# An antibody Fv against a Helicobacter rhodanese domain

Target, a rhodanese domain-containing protein from an unclassified Helicobacter: MNKNTSPRAVNPKDLKKMIDNCILIDVRNKGYFLIDHLKDSINVESAKRIGYIAQENKDKKILLYCHSGTTAKNISDELANSGIDNVYYVNGSFSEIVKADVEIIYYNQEK

Starting heavy (HC) and light (LC) variable domains: VH: QVQLQQSGPELEKPGASVKISCKASGYTFTGFIMNWVKQSHGKSLEWIGLIIIRFDYASYNQKFRGKATLTVDKSSSTAYMDLLSLTSEDSAVYFCARFNTRTLEFDYWGSGTPVTVSS VL: DIELTQSPAIMSASPGEKVTMTCSASSSVYYLHWYQQKSGTSPKRWIYDTSKLDSGVPGRFSGSGSGNSYSLTISSVEAEDDATYYCQQTYGFPWTFGSGTKVEIK

The predicted pose of the binder on its target:
Amino acid sequence: MNKNTSPRAVNPKDLKKMIDNCILIDVRNKGYFLIDHLKDSINVESAKRIGYIAQENKDKKILLYCHSGTTAKNISDELANSGIDNVYYVNGSFSEIVKADVEIIYYNQEK
Amino acid sequence: QVQLQQSGPELEKPGASVKISCKASGYTFTGFIMNWVKQSHGKSLEWIGLIIIRFDYASYNQKFRGKATLTVDKSSSTAYMDLLSLTSEDSAVYFCARFNTRTLEFDYWGSGTPVTVSS
Amino acid sequence: DIELTQSPAIMSASPGEKVTMTCSASSSVYYLHWYQQKSGTSPKRWIYDTSKLDSGVPGRFSGSGSGNSYSLTISSVEAEDDATYYCQQTYGFPWTFGSGTKVEIK
């Protein structure tokens, strides 16, 4: 197993071409989701609930993201260890996601 | 000229409730998030919670669940915090603070509302 | 909860001295800020996003750090810097503050 080349890790640079084919899950607290999030993502914090979503959608990729990538990675690894292997994660920070030229829904209308 | 004007000092008895106001001016009220902070006796700052005004969504520090309730009146650009079942541990200065969702910090603070709970 | 530990709790300095205070987080944070509070007043935004000075903050102030270790430095203190400085993280709920560093100018 390679820490930098997990088959479920997604580089933020690849995100734009990938997101249209994924179920996007923001695993951050709902307060952060309401502040800003990837367009078309849903907010789910529970690894258990994410596992149910993944099992109901075995023919699709579930793509997790968070602030740093660490929580998303831990959830993906936990689910893979239990036999659920369609849960991917963005291997990078939300700041890097914003820079990946993807559409972000922002709360703040004043810049 | 962003301004957060808070209601005046409160003196209450144990078991009472108090409602503190924070009137915002100089900006689009719904474009920012209002927060409340407790400062005990000139020292520690504790985040109580926030209210995301456009969505009427409040999120609380678990320590303050059941103690504090956050609401807003959009028509008067005023945020409110209710403190319930007051005890001497609730004696503090309470601040409202505006959270900037693009820079992710508290860019303006209210003047503070002292609350004193007497025996 | 992410605990922020500020050190020292209190320091004294003479005008012209360099002072440095630290803010240590119990786990890595991405969003760390500093507020200045003078006695009897409200806190004010001072340094945000680690190192960005609020407008009107004197250039003698600087912020640095990453991960779980951050600092605020005043290169040459002045009498007006007599205040308490608080760090805050807005990375993880609940948002938390450090206990403050009180700077006393002789």

The site spans the target's helical residues K30, G31, Y32, L34 and I35, loop residues N29, H67 and S68, and the tail from Y106 to K111. Numbering is sequential along each chain rather than by an antibody scheme. All structures and binding effects here are computed, not measured, and may be mistaken.

Each mutation is made on the working design, the best so far, which is initially the starting Fv.

## Heavy-chain loops at the target's helix and tail

Q: Does HC T101Y make the binder stick better to the target?

A: No, predicted binding worsens. In CDR-H3, T101 packs against target I35 and Y107. The mutant has no reliable pose, perhaps because tyrosine is too bulky for that space.

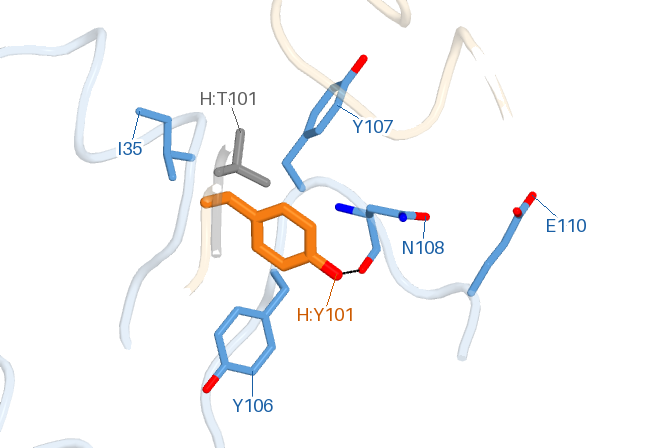
HC T101Y near target I35 and Y107, with the old side chain gray, the new one orange and target residues blue. Only one of the repeated predictions is pictured each time, with dashes for its possible hydrogen bonds; a bond that most other predictions lack is treated as absent in the text.

Q: Does HC F55V leave affinity intact?

A: No, predicted affinity drops. F55 in CDR-H2 lies against target L34 and Y107. The mutant cannot be placed confidently, and valine may be too short to cover both.

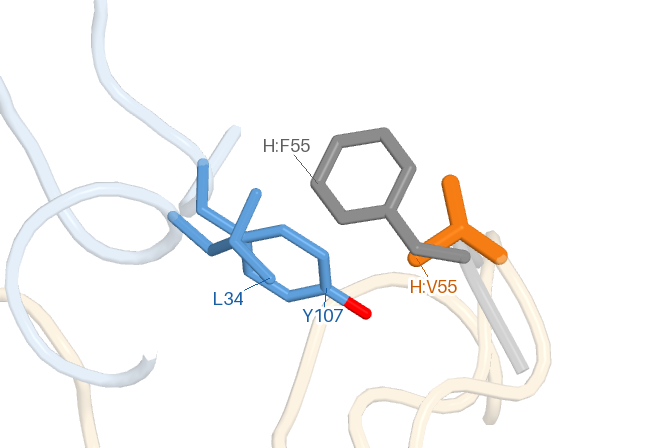
HC F55V, overlaid on the earlier pose, with target L34 and Y107.

Q: What happens to affinity when HC R102Y is introduced?

A: Computed affinity falls. R102 in CDR-H3 packs on target Y106 and sits near the positive K111. Tyrosine removes that like-charge pairing but gives no dependable pose, so arginine's flexible reach may outweigh any repulsion.

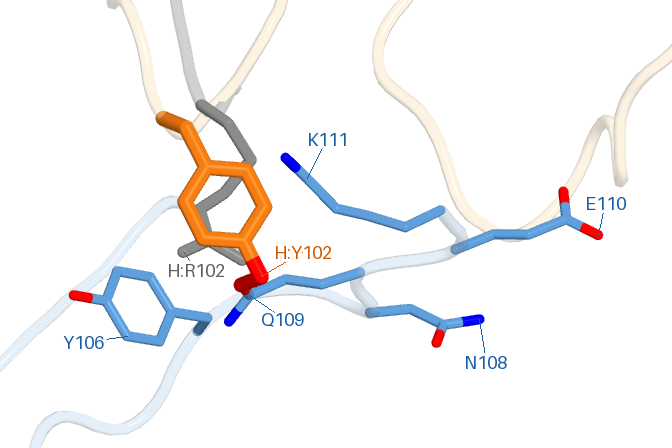
HC R102Y beside target Y106 and K111.

## Around target Y32 and the S68 loop

Q: Does LC F93Y make this binder stickier?

A: No, it is predicted to be less sticky. F93 in CDR-L3 rests on target N29, G31 and Y32. The mutant's placement is uncertain, and its added hydroxyl may lack room or a partner.

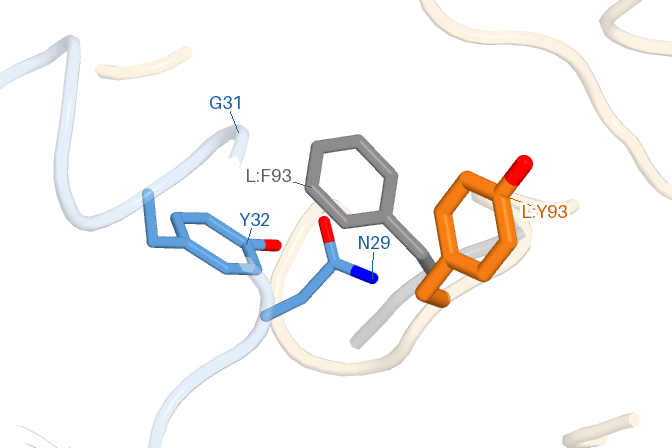
LC F93Y, overlaid on the earlier pose, with target N29, G31 and Y32.

Q: In your view, does HC Y57E improve binding?

A: No, modelled binding gets worse. Y57 in CDR-H2 packs against target K30 and L34. Glutamate could in principle pair with the lysine, but no convincing complex emerges, suggesting that the ring's packing counts for more.

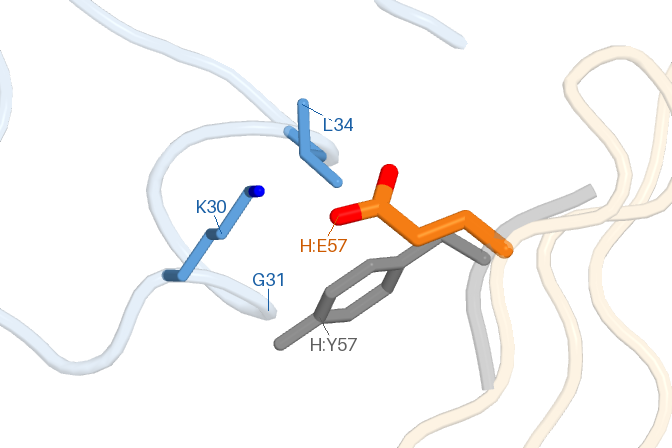
HC Y57E, overlaid on the earlier pose, with target K30 and L34.

Q: Does affinity survive LC W95M?

A: No, it is expected to drop. W95 in CDR-L3 both packs on target Y32 and hydrogen-bonds to it. Methionine has neither a ring nor an NH donor in its side chain, which may explain why no clear pose is found.

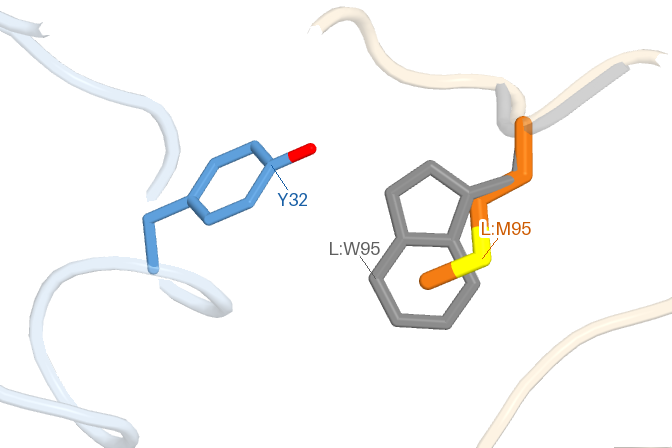
LC W95M, overlaid on the earlier pose, with target Y32.

Q: What does LC F93E do to affinity?

A: Predicted affinity falls. The ring covering target N29, G31 and Y32 becomes a charged group, and the binding mode is unresolved. With tyrosine also worse, this spot seems to prefer a wholly nonpolar side chain.

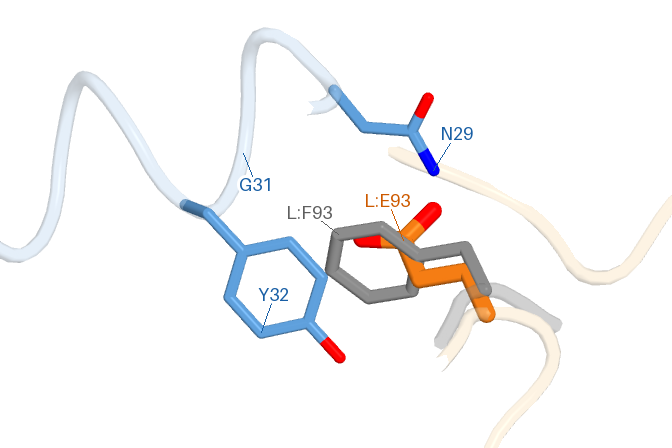
LC F93E beside target N29, G31 and Y32.

Q: Is the binder stickier with LC Y30M?

A: No, the model makes it less sticky. Y30 in CDR-L1 leans on target S68 and S93. Flexible methionine gives no trustworthy pose and may be a poor substitute for that flat ring.

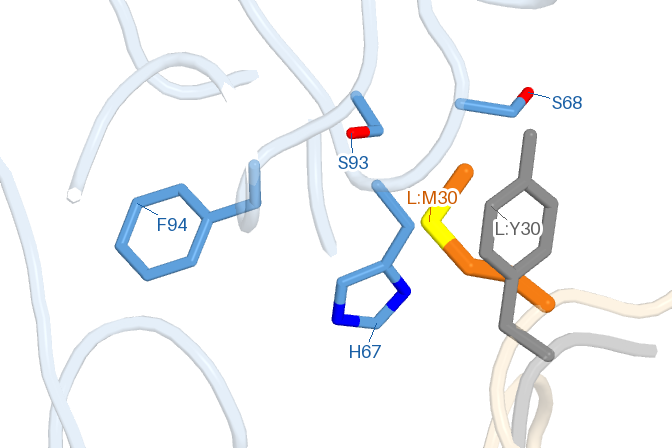
LC Y30M near target H67, S68 and S93.

## The I35–Y107 patch and the loops around it

Q: Would you expect HC F99W to improve binding?

A: No, predicted binding weakens. F99 in CDR-H3 packs against target I35. The mutant cannot be positioned with confidence, possibly because tryptophan's larger ring crowds the contact.

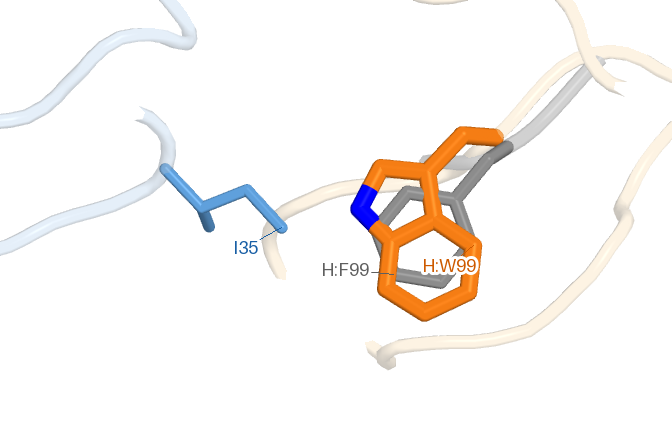
HC F99W, overlaid on the earlier pose, with target I35.

Q: Does HC I33V leave affinity unchanged?

A: No, predicted affinity actually increases, and this becomes the working design. I33 in CDR-H1 packs on target I35 and Y107, whereas valine only grazes Y107. HC I52, however, gains contact with target G31, so removing one methyl group may let CDR-H2 settle closer.

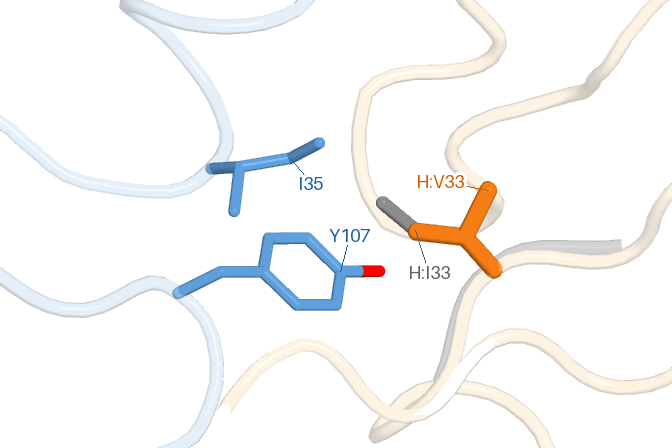
HC I33V beside target I35 and Y107.

Q: What happens to affinity with LC Y30L?

A: Computed affinity falls sharply. Y30 still packs on target S68, and the leucine mutant has no credible pose. As with methionine, an aliphatic side chain seems unable to replace the ring in this setting.

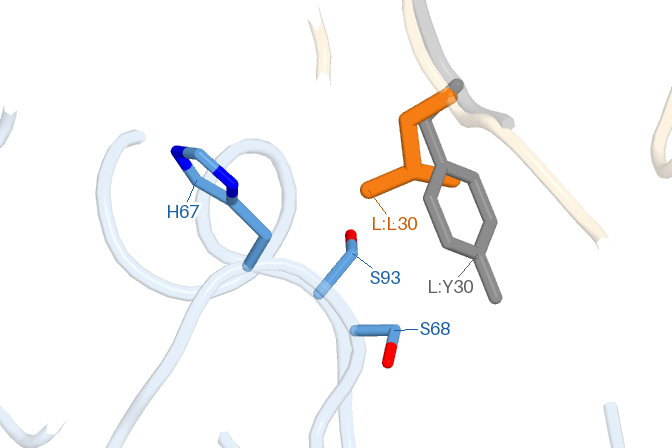
LC Y30L, overlaid on the earlier pose, with target H67, S68 and S93.

Q: Does HC G31S make the binder stickier?

A: No, it is predicted to be about equally sticky, so glycine stays. This CDR-H1 glycine makes a backbone hydrogen bond to target N108, while serine just brushes Y107 and N108. HC T101 also loses its packing on Y107. The contacts do not explain why these losses cost so little.

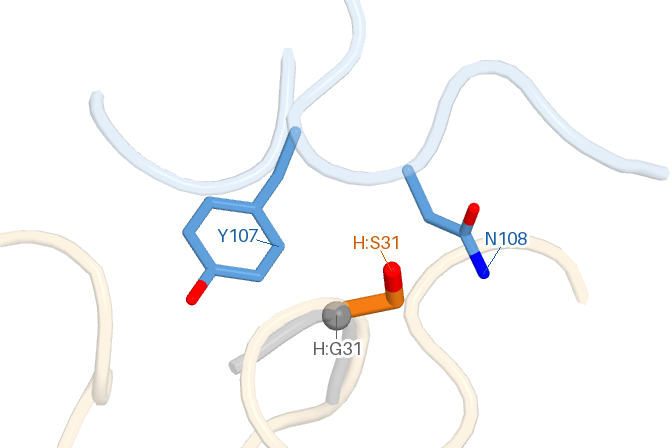
HC G31S beside target Y107 and N108.

Q: Does HC F32A help the binder stick?

A: No, predicted binding becomes much worse. F32 has only marginal contact with target Y107 and N108, yet the alanine mutant has no reliable pose. Direct contact cannot account for this, so the ring may instead support the shape of CDR-H1.

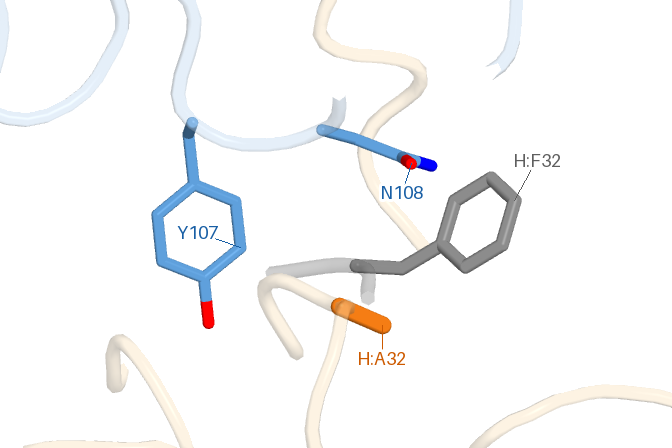
HC F32A, overlaid on the earlier pose, with target Y107 and N108.

Q: Does affinity stay the same with HC I52F?

A: No, modelled affinity increases, and F52 joins V33 in the working design. I52 in CDR-H2 packs on target G31, L34 and Y107. Phenylalanine keeps all three and adds I35, while HC I53 regains a backbone hydrogen bond to Y107. The broader ring probably fills this hydrophobic patch more completely.

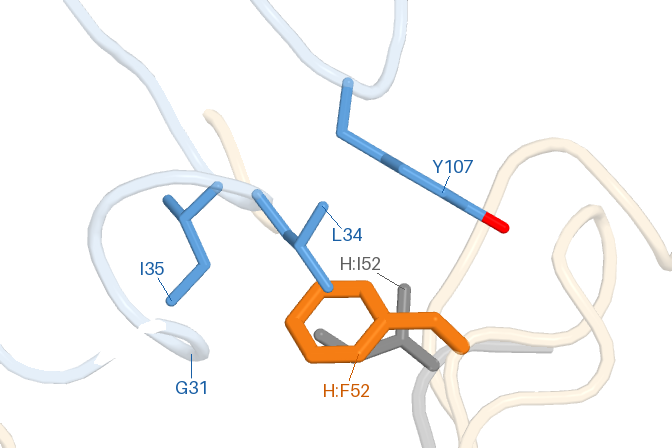
HC I52F against target G31, L34, I35 and Y107.

## CDR-H1, CDR-H2 and CDR-L1 along the site

Q: How does affinity respond to HC I53P?

A: Predicted affinity holds steady, and isoleucine is retained. The backbone hydrogen bond from I53 to target Y107 gives way to a faint touch from proline, which has no backbone NH. HC G31 loses its bond to target N108, but HC F32 now packs on that residue, perhaps compensating.

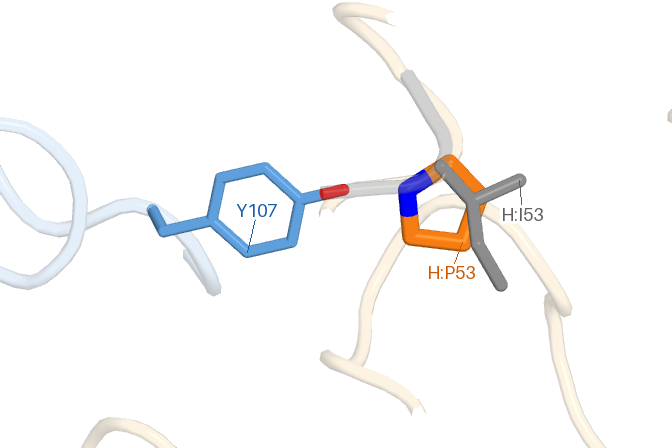
HC I53P beside target Y107.

Q: Does HC T28D make this binder stickier?

A: Yes, it is predicted to be stickier, and D28 enters the working design. T28 in CDR-H1 scarcely reaches target E110, and aspartate makes no lasting target contact. Elsewhere, HC R102 gains a hydrogen bond to the backbone of target Q109. The benefit looks indirect, and the contacts do not show how it arises.

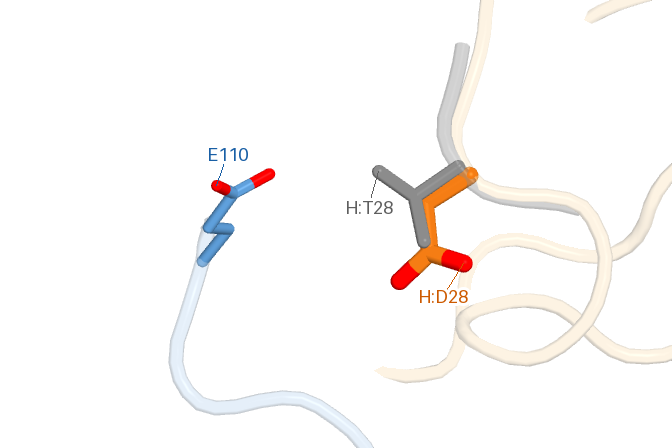
HC T28D near target E110.

Q: On this working design, does LC Y30L improve binding?

A: No, computed binding stays roughly where it is, so tyrosine remains. Y30 now has no consistent target contact. Leucine packs on target H67 and S68, and LC Y31 also reaches H67. The same mutation was very costly earlier, suggesting that the tyrosine matters mainly when it engages S68.

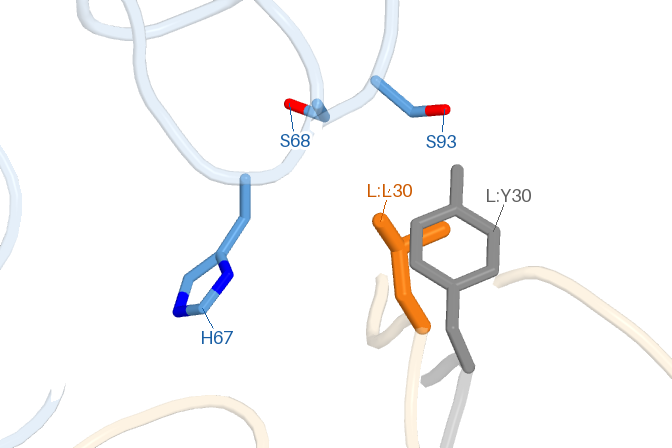
LC Y30L near target H67, S68 and S93.

Q: Does HC V33I leave affinity intact?

A: No, predicted affinity drops, and valine stays. Both side chains pack on target Y107 in this background. With isoleucine, HC R102 loses its bond to target Q109, and HC D28 comes near the like-charged target E110. R102 also moves away from target K111, and LC Y30 returns to target S68, without a net benefit. The extra methyl group may shift how the Fv meets the tail.

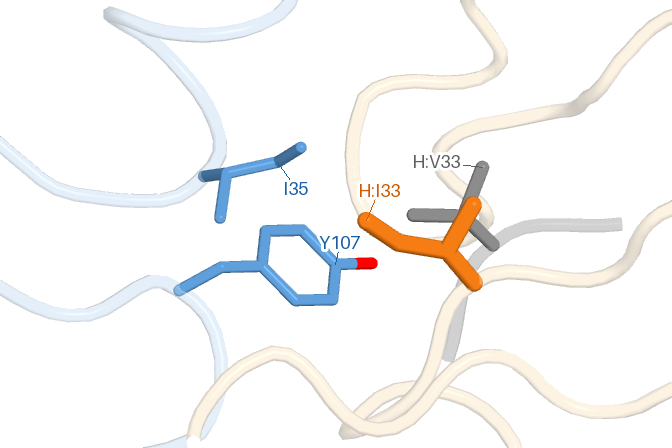
HC V33I beside target I35 and Y107.

## What this target wants from a binder

The best design overall carries HC T28D, I33V and I52F. It is predicted to bind far better than the starting Fv, with moderate confidence in the modelled interface.

Its sequence: VH: QVQLQQSGPELEKPGASVKISCKASGYDFTGFVMNWVKQSHGKSLEWIGLIFIRFDYASYNQKFRGKATLTVDKSSSTAYMDLLSLTSEDSAVYFCARFNTRTLEFDYWGSGTPVTVSS VL: DIELTQSPAIMSASPGEKVTMTCSASSSVYYLHWYQQKSGTSPKRWIYDTSKLDSGVPGRFSGSGSGNSYSLTISSVEAEDDATYYCQQTYGFPWTFGSGTKVEIK

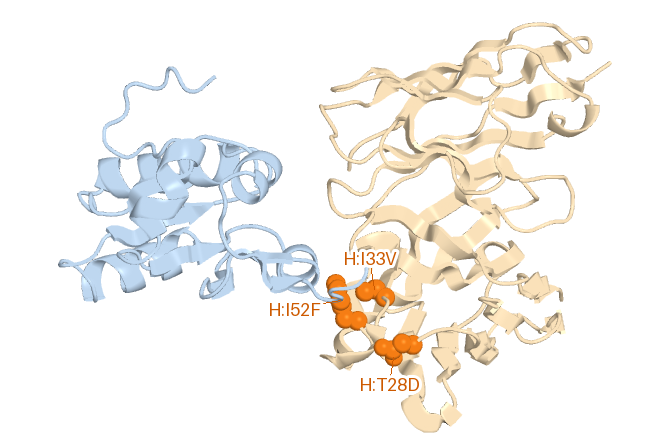
The whole final complex, with the target pale blue, the binder pale orange and side chains that differ from the start as orange spheres.

The predictions favor aromatic cover for the hydrophobic patch formed by target L34, I35 and Y107, supplied by HC F52, F55, Y57 and F99. Between these rings, they favor the compact HC V33 and T101. The target's tail takes backbone hydrogen bonds from CDR-H1 and CDR-H2, with HC R102 reaching the backbone of target N108 and Q109 despite the nearby K111.

Target Y32 anchors the light chain through hydrogen bonds from LC W95 and the backbone of LC T90, Y91 and G92, while LC F93 provides nonpolar packing. HC F32 and D28 are also favored, apparently for indirect reasons.

The predictions argue against added bulk at HC 33, 99 or 101, smaller side chains at HC 32 or 55, glutamate at HC 57, added polarity at LC 93, methionine at LC 95 and tyrosine at HC 102. HC G31S and I53P are tolerated without gain, while the cost of replacing LC Y30 depends on the rest of the design.